# Editing an antibody Fv against Campylobacterota UMP kinase

Target, UMP kinase from Campylobacterota: MGSDLIIKATKVDGIYDKDPNKFKDAKKLDTLSYNDALIGDIEVMDDTAISLAKDNKLPIVVCNMFKKGNLLQVIKHQQGVFSMVK

Starting Fv, numbered sequentially along each chain: VH: QVQLVQSGAEVRKPGASVTVSCKTSGYTFTKRRIVWVRQAPGQGLEWMGVILPEAGETYFAQKFKGRVTLTRDTSTSTVFMELSSLRSDDTAIYYCARDFAIGSDFDEEDNGDFWGQGTLVTVSS VL: DIVMTQSPLSLPVTPGEAASISCRSSQSLDGSPIPGLIDWYLQKPGQSPQLLIYLVSNRATGVPHRFSGSGSGTEFTLKISRVEAEDVGVYYCMQRSNTITFGQGTKVEIK

Computed backbone of the complex, before any changes:
Amino acid sequence: MGSDLIIKATKVDGIYDKDPNKFKDAKKLDTLSYNDALIGDIEVMDDTAISLAKDNKLPIVVCNMFKKGNLLQVIKHQQGVFSMVK
Amino acid sequence: QVQLVQSGAEVRKPGASVTVSCKTSGYTFTKRRIVWVRQAPGQGLEWMGVILPEAGETYFAQKFKGRVTLTRDTSTSTVFMELSSLRSDDTAIYYCARDFAIGSDFDEEDNGDFWGQGTLVTVSS
Amino acid sequence: DIVMTQSPLSLPVTPGEAASISCRSSQSLDGSPIPGLIDWYLQKPGQSPQLLIYLVSNRATGVPHRFSGSGSGTEFTLKISRVEAEDVGVYYCMQRSNTITFGQGTKVEIK
């Protein structure tokens, strides 16, 4: 049926270089590799969970649960606002 | 306050091994990665590898694979770097560091890079 | 591995003047994120390195506004708008796109 995904729900729209609630020029990082997160020290979730996702080739989606309709758009349509680790 | 305190200077002969310790304090040890960087006399910085302390997973620069081992002891919040088959060009200052974090959670107040004081390892015959 | 090449390697400066250090990567760093996964560090004499700029242009906490970073693709620049005596030391760029490598360093000193 559909592909399996790991979803990390956050209060912001994805992974950013700095806090987008404090800085209007914060930039969203749309796609990262697993190694960017593991080796490059970009905090997505617990390192063990990232390593397991990498080993099982499960994409990680980071999205804002508190944005109306966004989670549904991501899950059902692979649209909406999010960052991806793969 | 985050601190990384390294073990003292070491002298070794070629072919030997050396272990440098890095004791951390002031944060939750298992939540942040520890990197190792070295600097030969008069030279630049060289990234060696990283340990993810929760499960002890490690990654190394290609140059050091097979010679460097990173381990940790979570009960003492300490990381250990062992370099084997030492050569004279391994003479350097070795640093441990906890790098700052970028990400999706911005509630942390102690985000910044923190470095140990460095450990001189001298390899001479 | 991605090679990072800094220029100049030695930069004598007069206090109050601007300074500029460039860092060129052997491969484009324009993947995701854009413009790249590159940081700048300062190692003052006798000290451990310290972070100045992360992800091209973001100042680390406590870093004065006279430091700025820019660039994309293969070309990245650190600028100091008005050099102060405390700014002496060796400046390193570092890329962390999938792997980690440092540039060879730029020694900034007062002339």

All structures and binding effects described here were computed, not measured.

## 1. Heavy G103Y

The heavy G103Y form of the binder was predicted to grip the target less tightly than the starting design. In CDR-H3, the glycine had made a backbone-to-backbone hydrogen bond with target Y16. The mutant could not be placed reliably on the target. A close backbone approach may have left no room for an aromatic ring.

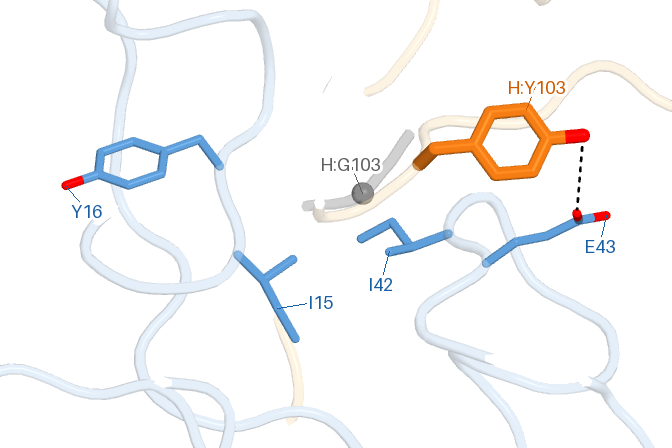
Heavy G103Y near target I15, Y16, I42 and E43, with the old side chain gray, the new one orange and target residues blue. Only one of the repeated predictions is pictured each time, with dashes for its possible hydrogen bonds; the discussion ignores those that don't recur across predictions.

## 2. Light L55K

Light L55K was predicted to render the binder far less potent at binding the target than the running best. The CDR-L2 leucine had rested against target D17. Lysine might have paired with that aspartate, but no dependable bound structure emerged. Repulsion from neighbouring target K18 was one possible cause.

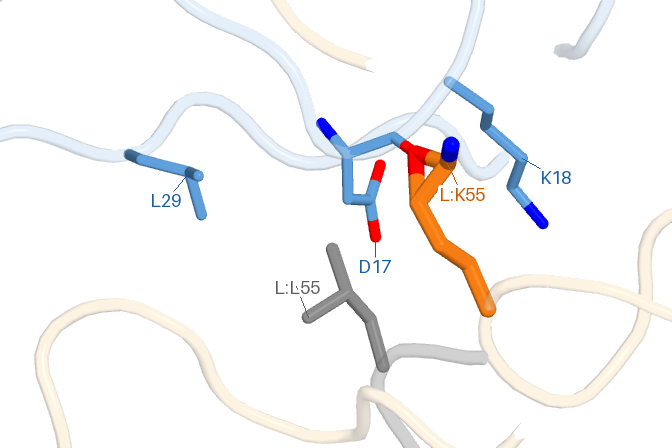
Light L55K beside target D17, K18 and L29.

## 3. Heavy G103R and light Y54F

Together, heavy G103R and light Y54F weakened predicted binding, and the mutant's placement was uncertain. Arginine put bulk at the glycine that bonded to target Y16, while phenylalanine removed the hydroxyl that framework light Y54 had offered to the backbone of target D17. The effects could not be separated, though crowding at heavy 103 would also fit mutant 1.

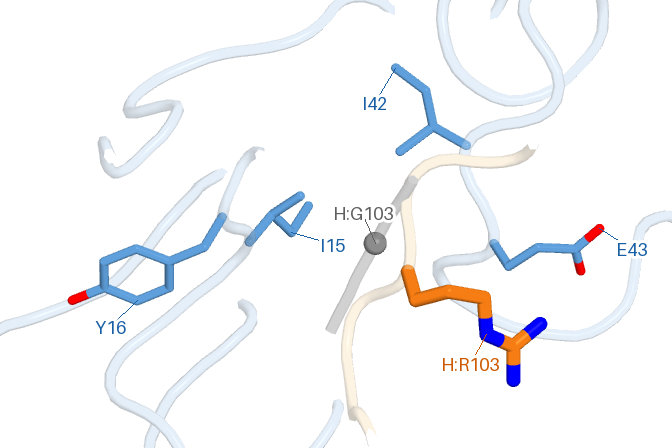
Heavy G103R with target I15, Y16, I42 and E43.

## 4. Light R96Y

The light R96Y variant seemed, in the model, to bind less strongly than the running best. The CDR-L3 arginine had hydrogen-bonded to the backbone of target G40, at the end of a helix. The mutant had no trustworthy bound arrangement. A rigid, neutral tyrosine was probably a poor substitute for a flexible, positive donor next to acidic target D41.

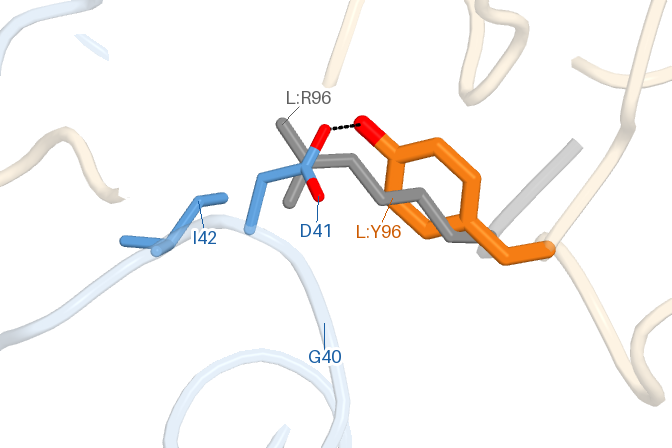
Light R96Y near target G40, D41 and I42.

## 5. Light G31V

Predicted binding strength for the light G31V variant was higher than for the running best. Glycine at this CDR-L1 position had made no lasting contact, whereas valine lay against target L29. The new hydrophobic contact apparently outweighed the loss of a salt bridge from heavy R32 to target E43 and of heavy S104's contact with target T10. Heavy D99 also lost its unfavourable proximity to target D41, which may have helped. The mutant became the running best.

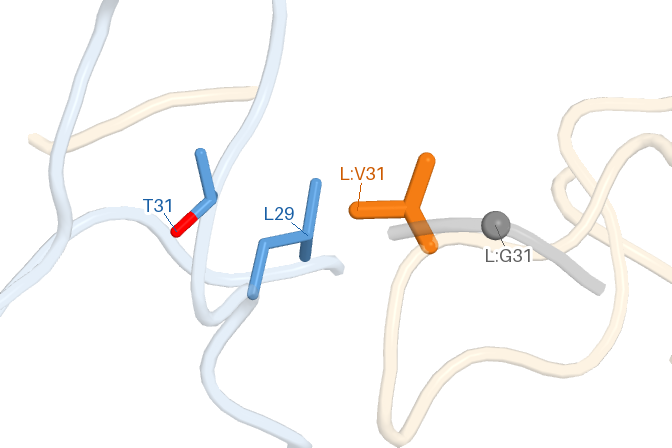
Light G31V beside target L29 and T31.

## 6. Heavy S104I

The heavy S104I form was predicted to grip the target more tightly. In the running best, this CDR-H3 serine touched target I15 and shared a backbone hydrogen bond with target E43. Isoleucine kept both and also reached target K8 and V44, suggesting that it filled a largely nonpolar recess too big for serine. Elsewhere, heavy E54 gained a hydrogen bond to the backbone of target D47 but came near its negative charge. The edit was carried forward.

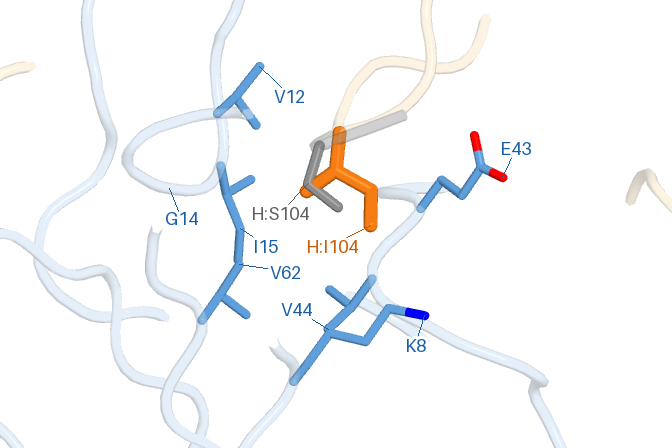
Heavy S104I among target K8, V12, G14, I15, E43, V44 and V62.

## 7. Light S32G

Light S32G was expected to leave the binder less potent at binding than the running best. The CDR-L1 serine had held target D30 through both backbone and side-chain hydrogen bonds, but glycine only grazed it. Heavy E54's interactions with target D47 also disappeared. Since glycine can still make backbone bonds, its flexibility may have loosened the loop.

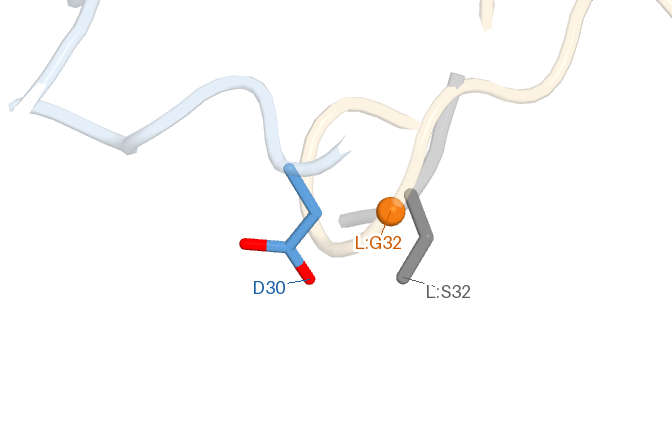
Light S32G next to target D30.

## 8. Heavy R33W and heavy F106E

Heavy R33W with heavy F106E greatly weakened predicted binding, leaving no reliable model of the complex. In CDR-H1, the arginine had formed salt bridges with target D41 and D47 and hydrogen bonds to the backbone of target A37 and L38. In CDR-H3, the phenylalanine had lain across target Y16, K18, D19 and P20. Tryptophan could not supply the charge, and glutamate replaced a broad nonpolar face with an acid near target D19. Either edit could have been responsible.

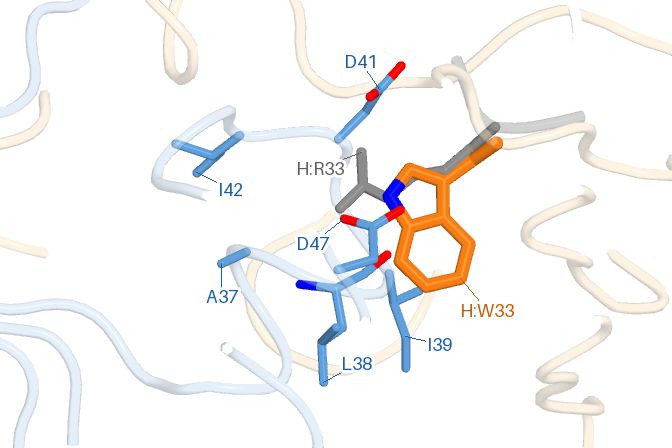
Heavy R33W, laid onto the earlier design's pose, with target A37, L38, I39, D41, I42 and D47.

## 9. Light L55T and light I100P

The variant with light L55T and light I100P appeared, by computation, to bind less strongly than the running best. Both positions kept their partners, light 55 against target D17 and light 100, in CDR-L3, against target I39. However, light N98 lost its hydrogen bonds to target S33 and D36, and heavy R32 lost a salt bridge with target D41. New contacts from heavy I102 to target D41 and from light N58 to target K18 did not compensate. Proline may have reshaped CDR-L3, but neither edit was tested alone.

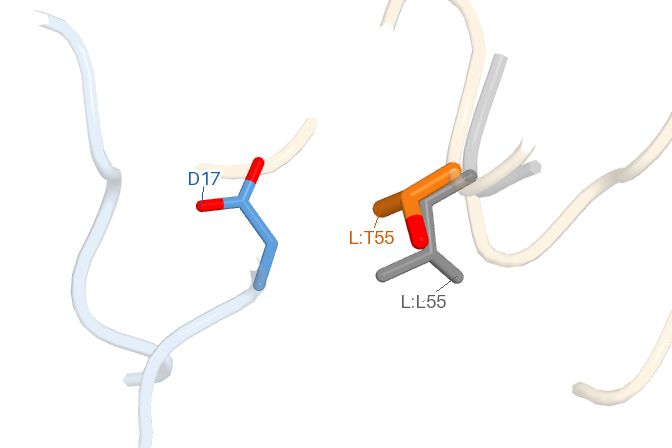
Light L55T against target D17.

## 10. Light R96G

Predicted binding strength for the light R96G variant was far lower than for the running best. The hydrogen bond to target G40 vanished, and glycine merely brushed target D36. Heavy R32 and R33 both lost their salt bridges with target D41, despite small gains nearby for heavy R33, I102 and I104. With tyrosine also scoring poorly here, arginine seemed to help organise the interface around target G40 and D41.

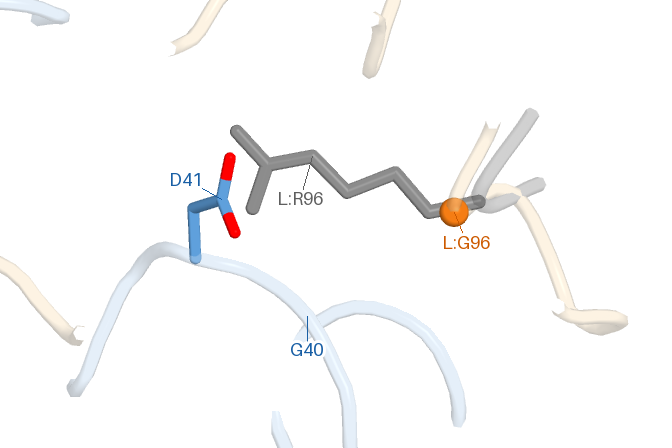
Light R96G near target G40 and D41.

## 11. Heavy F100W and heavy I102D

The form carrying heavy F100W and heavy I102D was predicted to grip the target far less tightly, and its position on the target was unresolved. In CDR-H3, heavy F100 had only skimmed target D41, while heavy I102 had nestled against target D17 and I42 and bonded to the backbone of target E43. Burying an aspartate among acidic residues was a plausible cost, although the larger tryptophan could also have interfered.

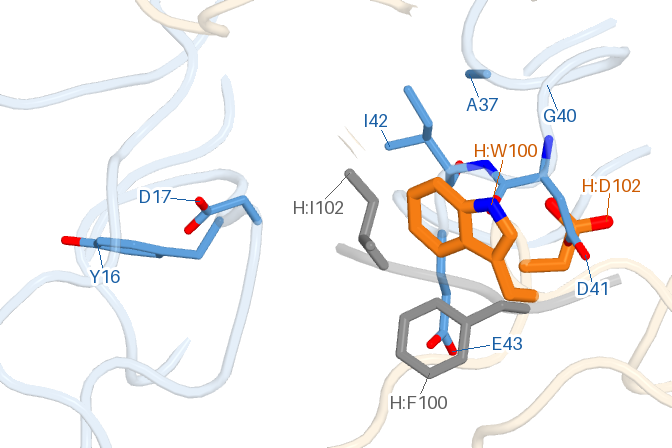
Heavy I102D and F100W, laid onto the earlier design's pose, with target Y16, D17, A37, G40, D41, I42 and E43.

## 12. Heavy R33V and light Y54Q

Heavy R33V and light Y54Q were expected to render the binder far less potent at binding than the running best. No credible bound structure was obtained. Valine lacked the reach and charge with which arginine had engaged target A37, L38, D41 and D47. Light Y54 had by now been only in marginal contact with target D17 and K18. This pointed toward the arginine, as mutant 8 did, without isolating it.

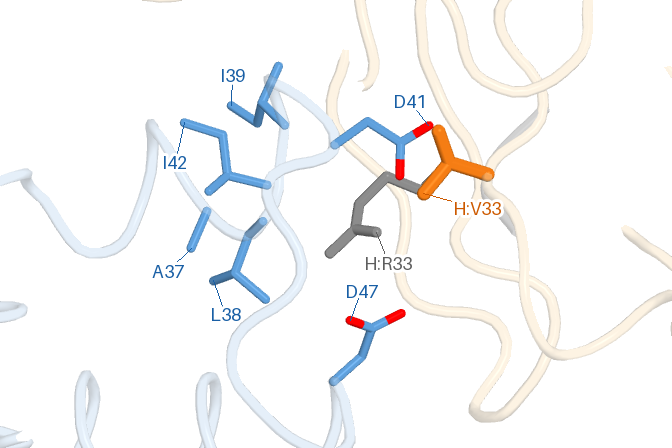
Heavy R33V, laid onto the earlier design's pose, with target A37, L38, I39, D41, I42 and D47.

## 13. Light L37V and light S97G

Light L37V with light S97G sharply weakened predicted binding. Both original residues, in CDR-L1 and CDR-L3 respectively, had lightly touched target D36. Valine made no consistent contact, glycine grazed target N35 and D36, and light N98 lost its backbone hydrogen bond to target D36. These modest changes did not explain so large a drop.

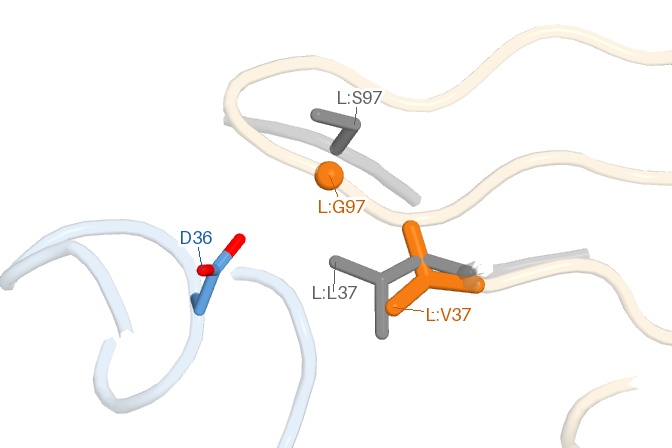
Light S97G and L37V near target D36.

## 14. Heavy A101R and light I38V

The variant with heavy A101R and light I38V seemed, in the model, to bind more strongly than the running best. The CDR-H3 alanine had scarcely reached target D41, whereas arginine lay along target D41 and E43 and formed a salt bridge with D41. Light 38, in CDR-L1, made no regular contact in either form. The backbone bond to target E43 passed from heavy I104 to heavy D105, and light P33 met target L29, while light I34 left target D17. A positive charge on this acidic loop was the likelier benefit, though the pairing left that unproven. Both edits were carried forward.

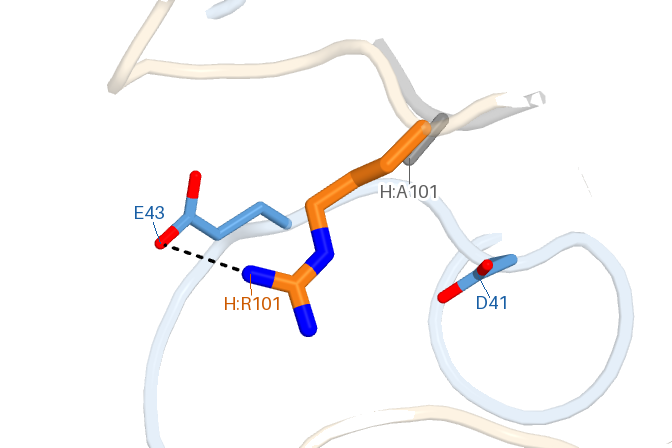
Heavy A101R beside target D41 and E43.

## 15. Heavy I102V and light S32P

Predicted binding strength with heavy I102V and light S32P was higher than for the running best. Valine kept the contact with target D17 and the backbone bond to target E43, but gave up target I42, which light L55 now touched. Proline lost serine's side-chain bond to target D30 yet retained the backbone bond that glycine had lost, perhaps by stiffening the loop. Light S97 also gained a hydrogen bond to target D36. Neither edit could be credited alone, and both were kept.

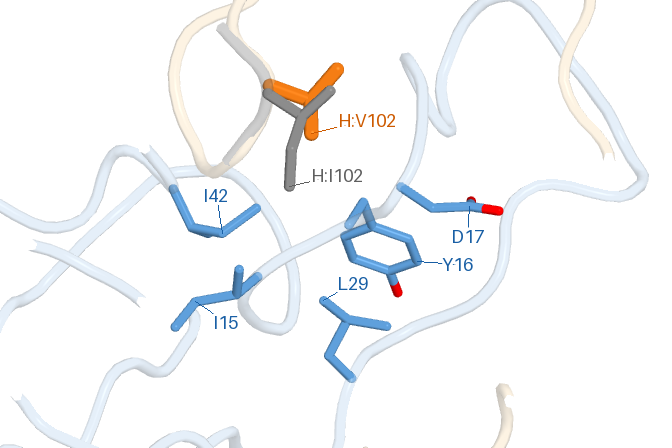
Heavy I102V with target I15, Y16, D17, L29 and I42.

## The resulting design

Mutant 15 was the best overall, with a confidently modelled interface and far stronger predicted binding than the start. It carried heavy A101R, I102V and S104I, and light G31V, S32P and I38V.

Final Fv: VH: QVQLVQSGAEVRKPGASVTVSCKTSGYTFTKRRIVWVRQAPGQGLEWMGVILPEAGETYFAQKFKGRVTLTRDTSTSTVFMELSSLRSDDTAIYYCARDFRVGIDFDEEDNGDFWGQGTLVTVSS VL: DIVMTQSPLSLPVTPGEAASISCRSSQSLDVPPIPGLVDWYLQKPGQSPQLLIYLVSNRATGVPHRFSGSGSGTEFTLKISRVEAEDVGVYYCMQRSNTITFGQGTKVEIK

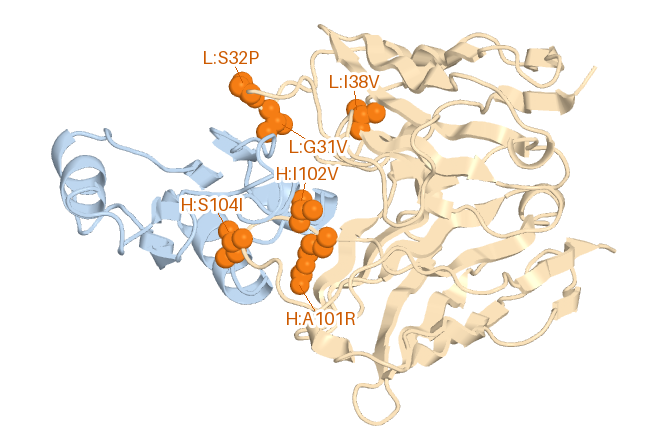
The final complex, with the target pale blue, the binder pale orange and side chains that differ from the start as orange spheres.

## What this target wants from a binder

The predictions favor arginines around target G40, D41 and E43. In the final model, light R96 bonded to the backbone of target G40, heavy R33 held the salt bridge to target D41, and heavy R101 lay along target D41 and E43. Light R96 had the most direct support, since its replacements were tested alone.

They also favor a CDR-H3 that bonds to the backbone of target Y16 and E43, with valine or isoleucine at heavy 102, glycine at heavy 103 and isoleucine at heavy 104, facing target I15 and V44. Heavy F106 covered target Y16 and P20. On the light chain, they favor valine at 31 against target L29, a residue at 32 that preserves the backbone bond to target D30, and leucine at 55 against target D17.

They argue against bulk at heavy 103, lysine at light 55, glycine at light 32 and the loss of light R96. On the weaker evidence of paired edits, they also discourage replacing heavy R33, placing acids at heavy 102 or 106, and disturbing the light-chain loops around target D36.